Target, the UPF0260 protein E5163_00585 from Pseudomonadota: MAADKPFYETKSLAQMSAHEWESLCDGCGKCCVLLLQDPEEEGGTVWRTDVGCRLLDLTTVRCSDYRNRHARVPGCVKLSPDNVGTLDWMPKTCAYRLIHEGKPLPDWHPLKTGDPDSTRKAGMSVHGRLVSERDLDEQEIEDRIVGENR

Starting nanobody (VHH): QVQLVESGGGLVQAGGSLRLSCAASRGFFINYAYAWFRQAPGKEREFVAKIKWLDGSTTYGDSVKGRFTISRDNAEYLVYLQMDSLKPEDTAVYYCAALGFSYDTTRAEDFYYWGQGTQVTVSS

The site on the target comprised a largely hydrophobic stretch from Val33 to Pro39, a patch running from His70 to Val77 with Trp89 nearby, Arg54, and an acidic region from Glu133 to Glu142. The nanobody met it mainly through CDR1 and CDR3. Residues are numbered sequentially along each chain, not by an antibody scheme, and all mutations are in the nanobody. Every structure and outcome below was computed, and none was measured in an experiment.

## Candidate 1: positions 31 and 101

N31H with F101W was expected to reduce affinity greatly. In the starting design, CDR1 Asn31 hydrogen-bonded to the backbone of target Val33 and Leu35, while CDR3 Phe101 nestled among target residues including Val33, Leu34 and Cys53. The candidate could not be placed reliably. Either larger side chain may have crowded its site.

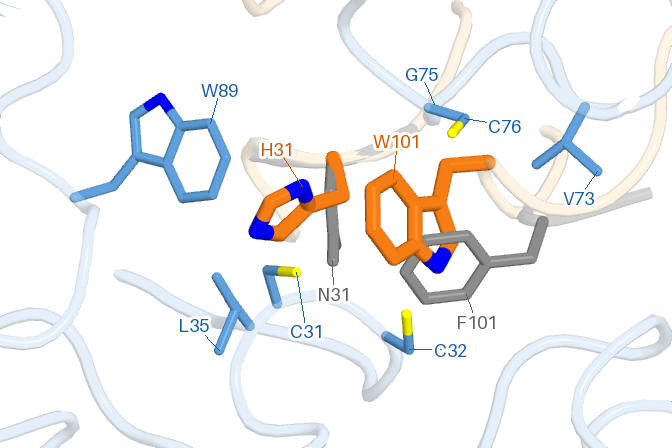
N31H and F101W laid onto the earlier pose near target Leu35, Val73 and Gly75, with old side chains gray, new ones orange and target residues blue. Each close-up shows one of several predicted models, with close polar atoms joined by dashes; the description keeps to bonds found in a majority of the models.

## Candidate 2: positions 28, 29 and 31

F28L, F29L and N31H together were also expected to reduce affinity sharply. Phe28 had rested against target Pro39, and Phe29 against Leu36 and Ile141. With both rings and the Asn31 amide replaced, no dependable binding mode emerged, and the loss could not be assigned to one mutation.

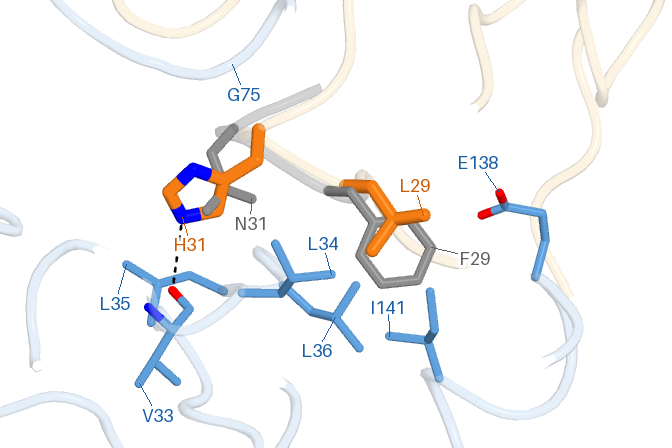
N31H and F29L near target Val33, Leu35, Leu36 and Ile141.

## Candidate 3: positions 27, 28 and 99

The combination of G27R, F28I and L99I was expected to reduce affinity. Arg27, like the glycine before it, only grazed the target. Ile28 kept its backbone hydrogen bond to target Gln37 but lost Pro39, and CDR3 Ile99 drew back from Pro74. Framework Tyr77 also lost its hydrogen bond to Gln37. Thinner packing was a plausible cause.

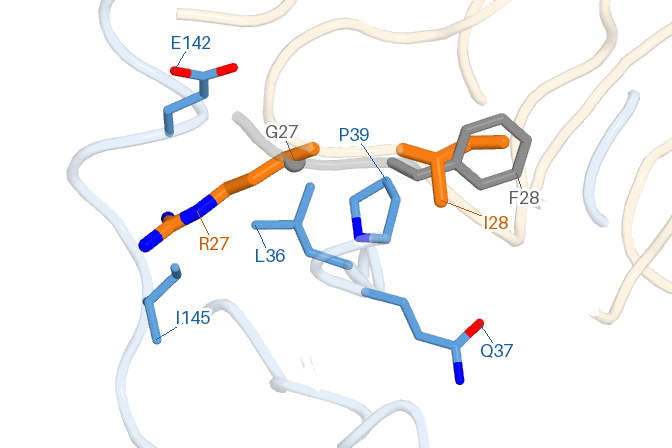
F28I and G27R near target Leu36, Gln37, Pro39 and Glu142.

## Candidate 4: position 30

I30F alone was expected to reduce affinity greatly. CDR1 Ile30 had lain among target Leu35, Gln37, Val46 and Trp89, its backbone hydrogen-bonded to that of Leu35. The phenylalanine version had no credible placement, suggesting that this hydrophobic recess could not accommodate a rigid ring.

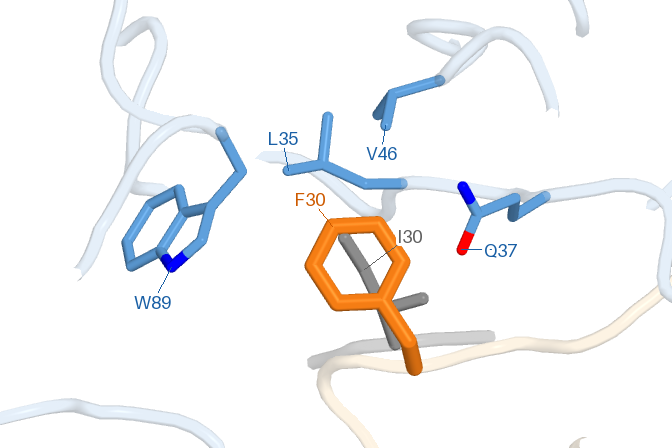
I30F near target Leu35, Gln37, Val46 and Trp89.

## Candidate 5: position 112

Y112R was expected to enhance affinity. In CDR3, Tyr112 had leaned on target Glu138, whereas Arg112 hydrogen-bonded to the backbone of Glu133. A long, positively charged hydrogen-bond donor probably suited this acidic region better. The candidate became the running best.

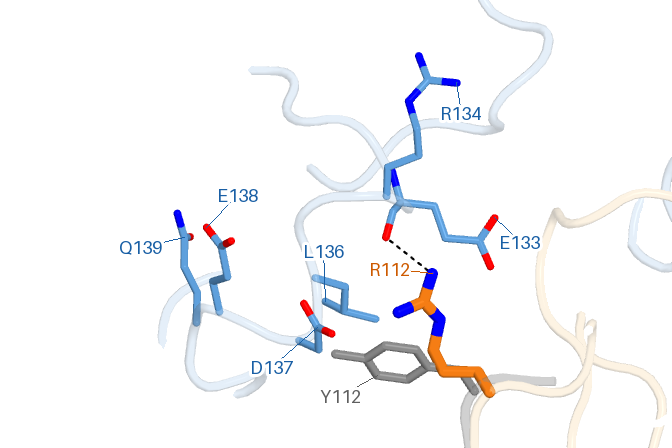
Y112R near target Glu133, Asp137 and Glu138.

## Candidate 6: positions 101 and 112

A large reduction in affinity was expected from F101E with R112Q. Phe101 had contacted target Val33, Leu34, Cys53 and Glu133, so glutamate would put a negative charge in largely nonpolar surroundings beside another acid. Glutamine meanwhile removed the charge just introduced at 112. Either could explain why the modelled complex was unreliable.

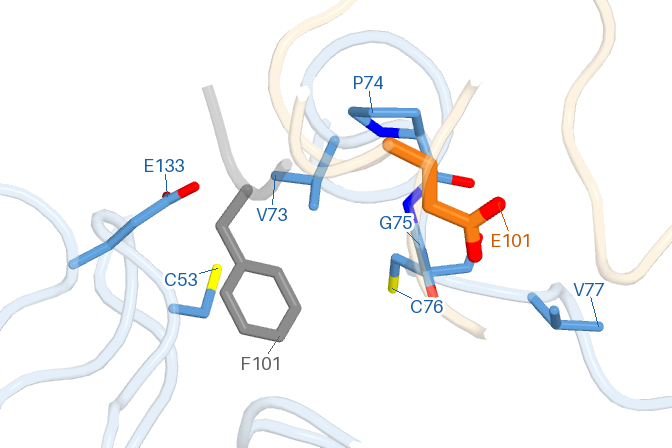
F101E laid onto the earlier pose near target Cys53, Val73 and Glu133.

## Candidate 7: positions 28, 102 and 112

F28I, S102G and R112Y were jointly expected to reduce affinity. Ile28 again lost target Pro39, and the restored tyrosine exchanged the hydrogen bond to Glu133 for its former contact with Glu138. CDR3 Gly102 preserved the serine's backbone bond to Glu133. Undoing Y112R probably contributed, although it was not isolated here.

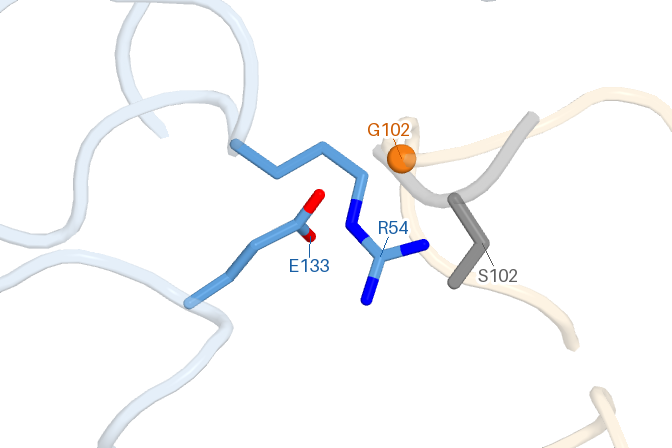
S102G near target Arg54 and Glu133.

## Candidate 8: positions 28, 29 and 30

Making F28V, F29Y and I30V together was expected to reduce affinity. Tyr29 retained the phenylalanine's contacts with target Leu34, Leu36 and Ile141. Both valines kept their backbone hydrogen bonds, but Val28 no longer reached Pro39, nor Val30 the target's Val46 and Trp89. These losses apparently outweighed small gains elsewhere, including a backbone bond from Asn31 to target Gly75.

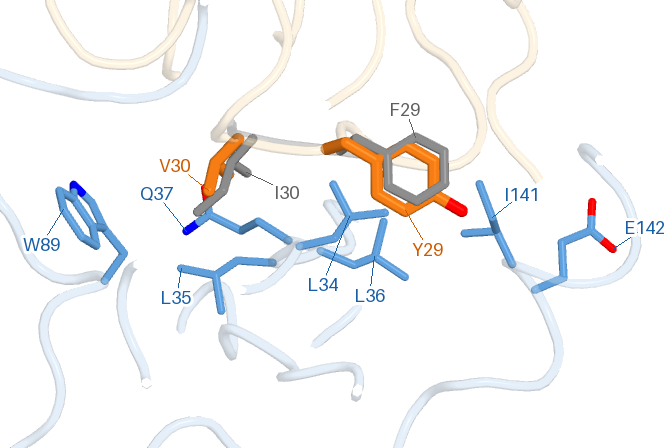
F29Y and I30V near target Leu35, Leu36, Trp89 and Ile141.

## Candidate 9: positions 31 and 101

N31Y with F101E was expected to reduce affinity severely. The pair replaced a compact amide with a bulky ring and a nonpolar ring with an acid, at positions that both adjoined target Val33 and Leu34. No trustworthy structure was obtained to separate their effects.

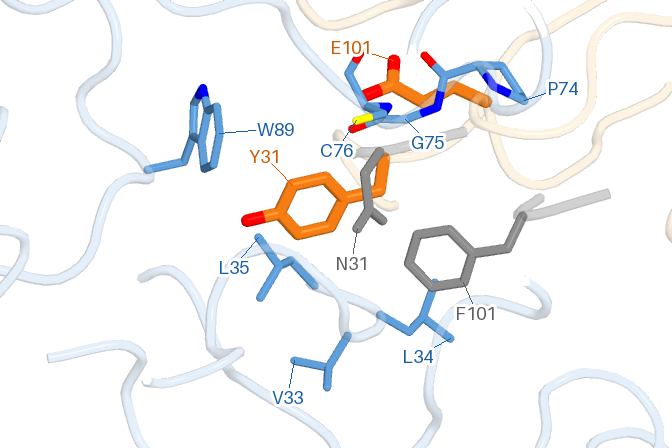
F101E and N31Y laid onto the earlier pose near target Val33, Leu34 and Gly75.

## Candidate 10: positions 28, 32 and 54

F28D, Y32G and L54P were expected to reduce affinity by a wide margin. The original residues had covered target Pro39, Leu34 and, from CDR2, Val77 and Trp89, respectively. The candidate's position on the target was uncertain. Besides removing nonpolar surface, glycine and proline may have altered the loop shapes.

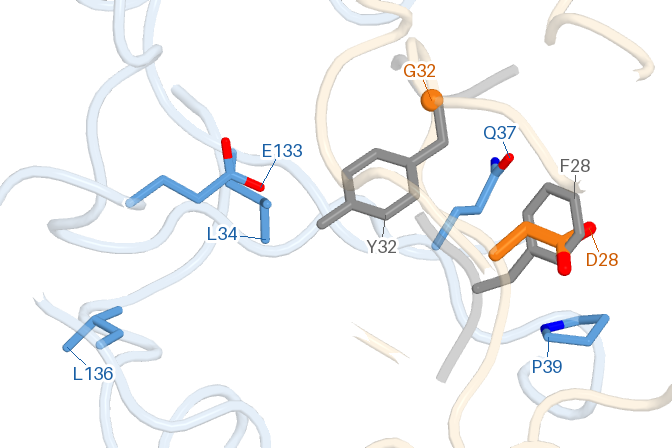
F28D and Y32G near target Leu34, Gln37 and Pro39.

## Candidate 11: positions 31, 100 and 102

For N31K, G100I and S102A, the expected reduction in affinity was large, and no convincing complex formed in the model. Lysine could not reproduce the geometry of the Asn31 amide. CDR3 Gly100 had only skimmed target Pro74 and Glu133, where isoleucine may not have fitted, while Ser102 had bonded to Glu133 through backbone atoms that alanine shares.

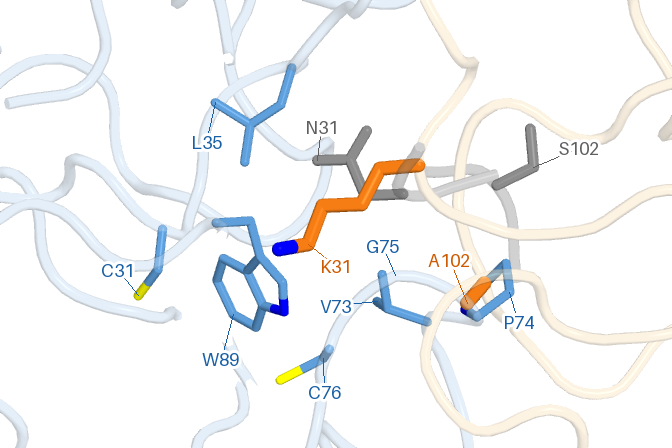
N31K and S102A laid onto the earlier pose near target Leu35, Pro74 and Gly75.

## Candidate 12: position 31

On its own, N31Y was expected to reduce affinity greatly. One substitution was enough to leave the nanobody without a reliable placement. The likely inference was that the backbone of target Val33 and Leu35 required a compact hydrogen-bonding partner, consistent with the candidates carrying histidine or lysine here.

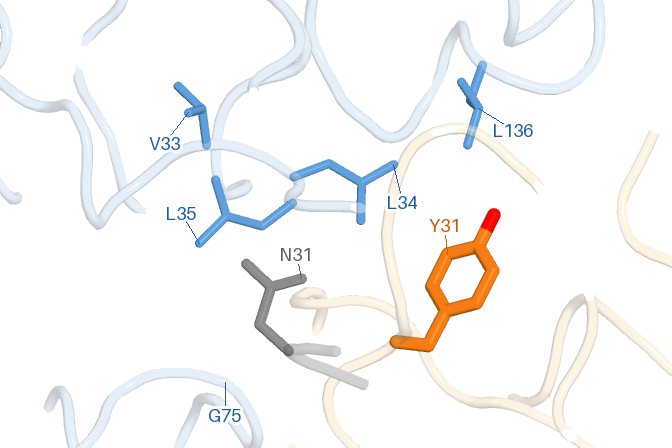
N31Y laid onto the earlier pose near target Val33, Leu34 and Leu35.

## Candidate 13: positions 28 and 103

F28L with Y103F was expected to reduce affinity. Leu28 kept the backbone bond to target Gln37 but, like isoleucine and valine, missed Pro39. In CDR3, Phe103 lay against target Arg54, whereas the tyrosine had lain against Arg72. Ser102 gained a backbone bond to Arg54, while framework Tyr77 lost its bond to Gln37. Either mutation could have been responsible.

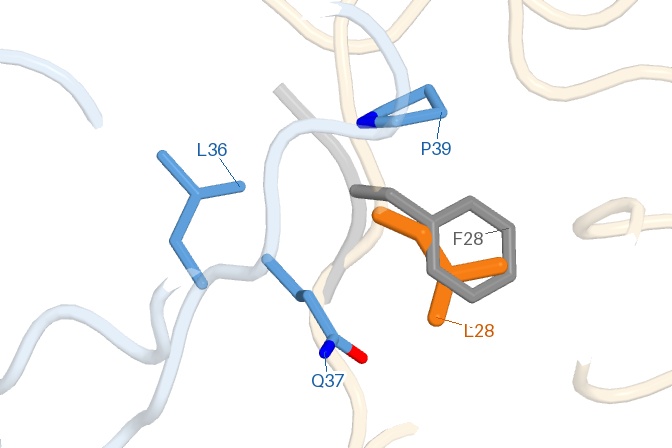
F28L near target Leu36, Gln37 and Pro39.

## Candidate 14: positions 31 and 101

Pairing N31L with F101W was expected to reduce affinity steeply, again without a well-defined complex. Leucine is close to asparagine in size, but its side chain cannot hydrogen-bond to target Val33 and Leu35. That pointed to a need for polarity at 31, though tryptophan might also have overfilled the space around Phe101.

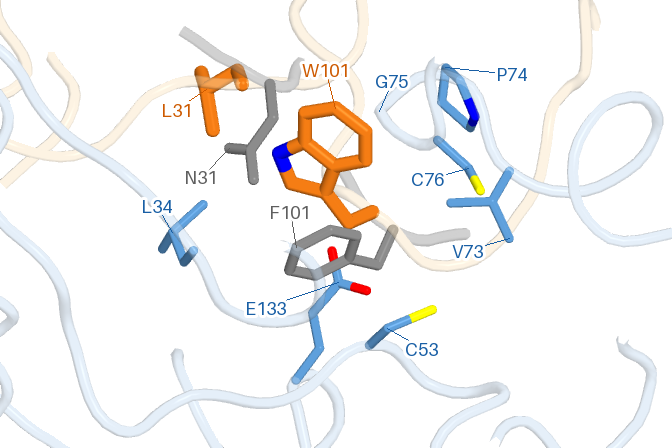
F101W and N31L laid onto the earlier pose near target Leu34, Cys53 and Glu133.

## Candidate 15: positions 102 and 104

S102V and D104S were together expected to reduce affinity. Val102 lost the serine's backbone bond to target Glu133 and made only glancing contacts. Ser104 kept the backbone bond to target Arg72 but gave up a negative charge near that arginine. These changes may have outweighed a new salt bridge from Arg112 to Glu133.

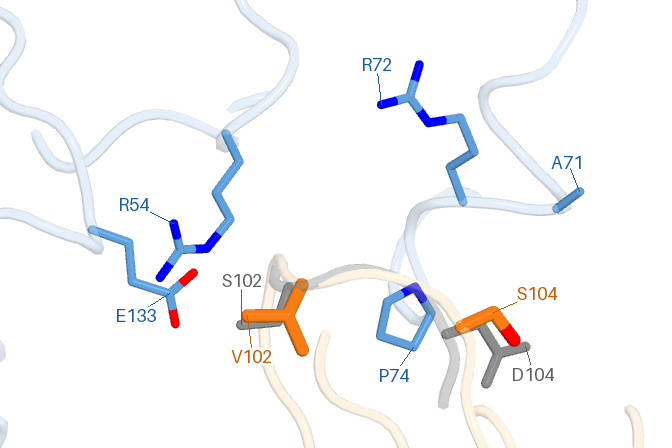
S102V and D104S near target Arg54, Arg72 and Glu133.

## Candidate 16: positions 26 and 27

R26N with G27I was expected to enhance affinity. At the start of CDR1, Asn26 gave up the arginine's salt bridge with target Glu142, but Ile27 settled against Leu36 and Glu142, where glycine had offered no side chain. Ser102 also gained a backbone bond to target Arg54. The added packing probably repaid the lost salt bridge, and both mutations entered the running best.

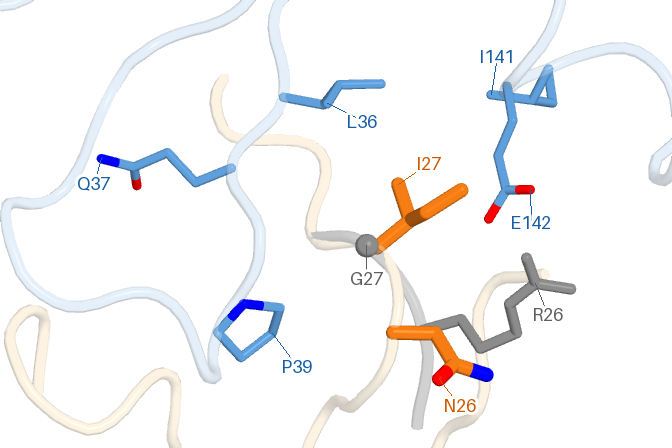
G27I and R26N near target Leu36, Pro39 and Glu142.

## Candidate 17: positions 26, 32 and 103

An enhancement of affinity was expected from N26F, Y32K and Y103D. Phe26 remained peripheral. Lys32 kept the tyrosine's contact with target Leu34 and added a salt bridge to Glu133, while Asp103 replaced a ring resting on target Arg54 with salt bridges to Arg54 and Arg72. Phe101 gained a backbone bond to Arg54 but left target Cys32, Val33 and Cys53. Charge pairing was the likeliest benefit, although no mutation was tested alone. All three were carried forward.

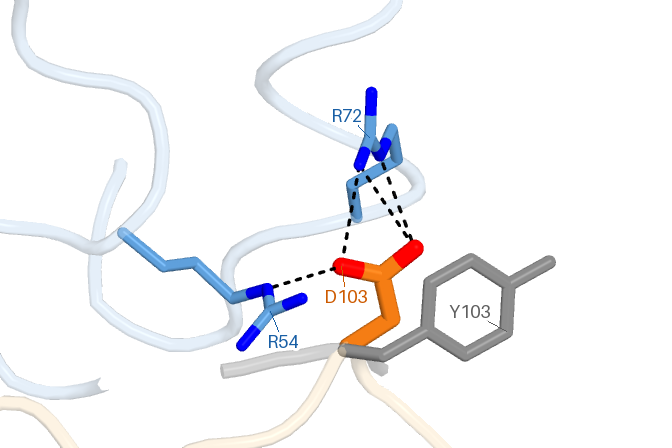
Y103D near target Arg54 and Arg72.

## Candidate 18: position 27

I27R was expected to reduce affinity. Arg27 still touched target Leu36, but lost the isoleucine's contact with Glu142 and formed no salt bridge in return. This position apparently rewarded nonpolar packing more than charge, so isoleucine was retained.

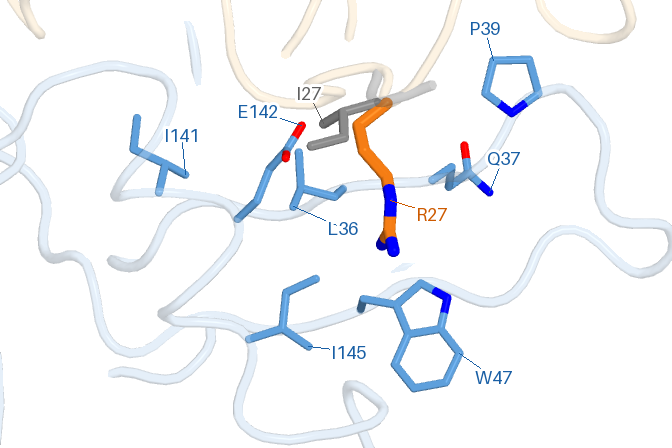
I27R near target Leu36, Pro39 and Glu142.

## The final design and its site

Candidate 17 was the best overall, differing from the start by R26F, G27I, Y32K, Y103D and Y112R. It was expected to enhance affinity greatly over the starting design, although its modelled interface carried only moderate confidence.

Final nanobody: QVQLVESGGGLVQAGGSLRLSCAASFIFFINKAYAWFRQAPGKEREFVAKIKWLDGSTTYGDSVKGRFTISRDNAEYLVYLQMDSLKPEDTAVYYCAALGFSDDTTRAEDFRYWGQGTQVTVSS

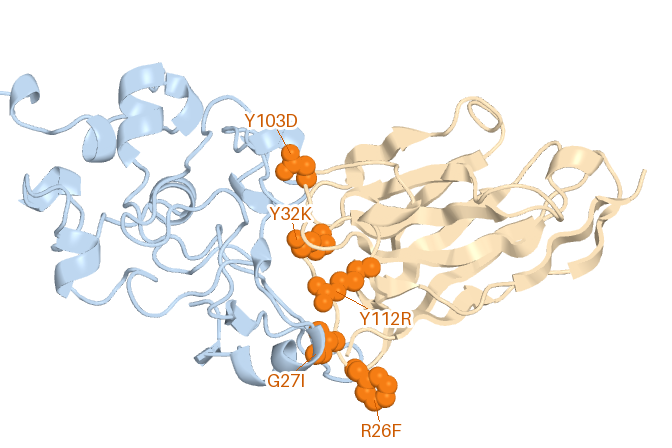
The whole final complex, with the target pale blue, the nanobody pale orange and side chains that differ from the start as orange spheres.

The predictions favored a CDR1 that followed the target's Val33 to Pro39 stretch, with backbone hydrogen bonds from positions 28 and 30 and a compact amide, Asn31, facing the target backbone. Around this they favored isoleucine at 27 against target Leu36, and isoleucine at 30 against Leu35 and Val46. Phenylalanine was retained at 28 against target Pro39 and at 29 and 101 near Ile141, as was Leu54 against Val77 and Trp89, though none of these was varied alone.

Around this hydrophobic core, the predictions favored complementary charges: Lys32 for target Glu133, Arg112 for the acidic region, where it ultimately paired with Glu138, and Asp103 for target Arg54 and Arg72. Only the benefit of Arg112 was shown in isolation.

The clearest substitutions to avoid were phenylalanine at 30, tyrosine at 31 and arginine in place of Ile27. On evidence from combined mutations, the predictions also disfavored the other replacements tried at Asn31, smaller side chains at 28, and tryptophan or glutamate at 101.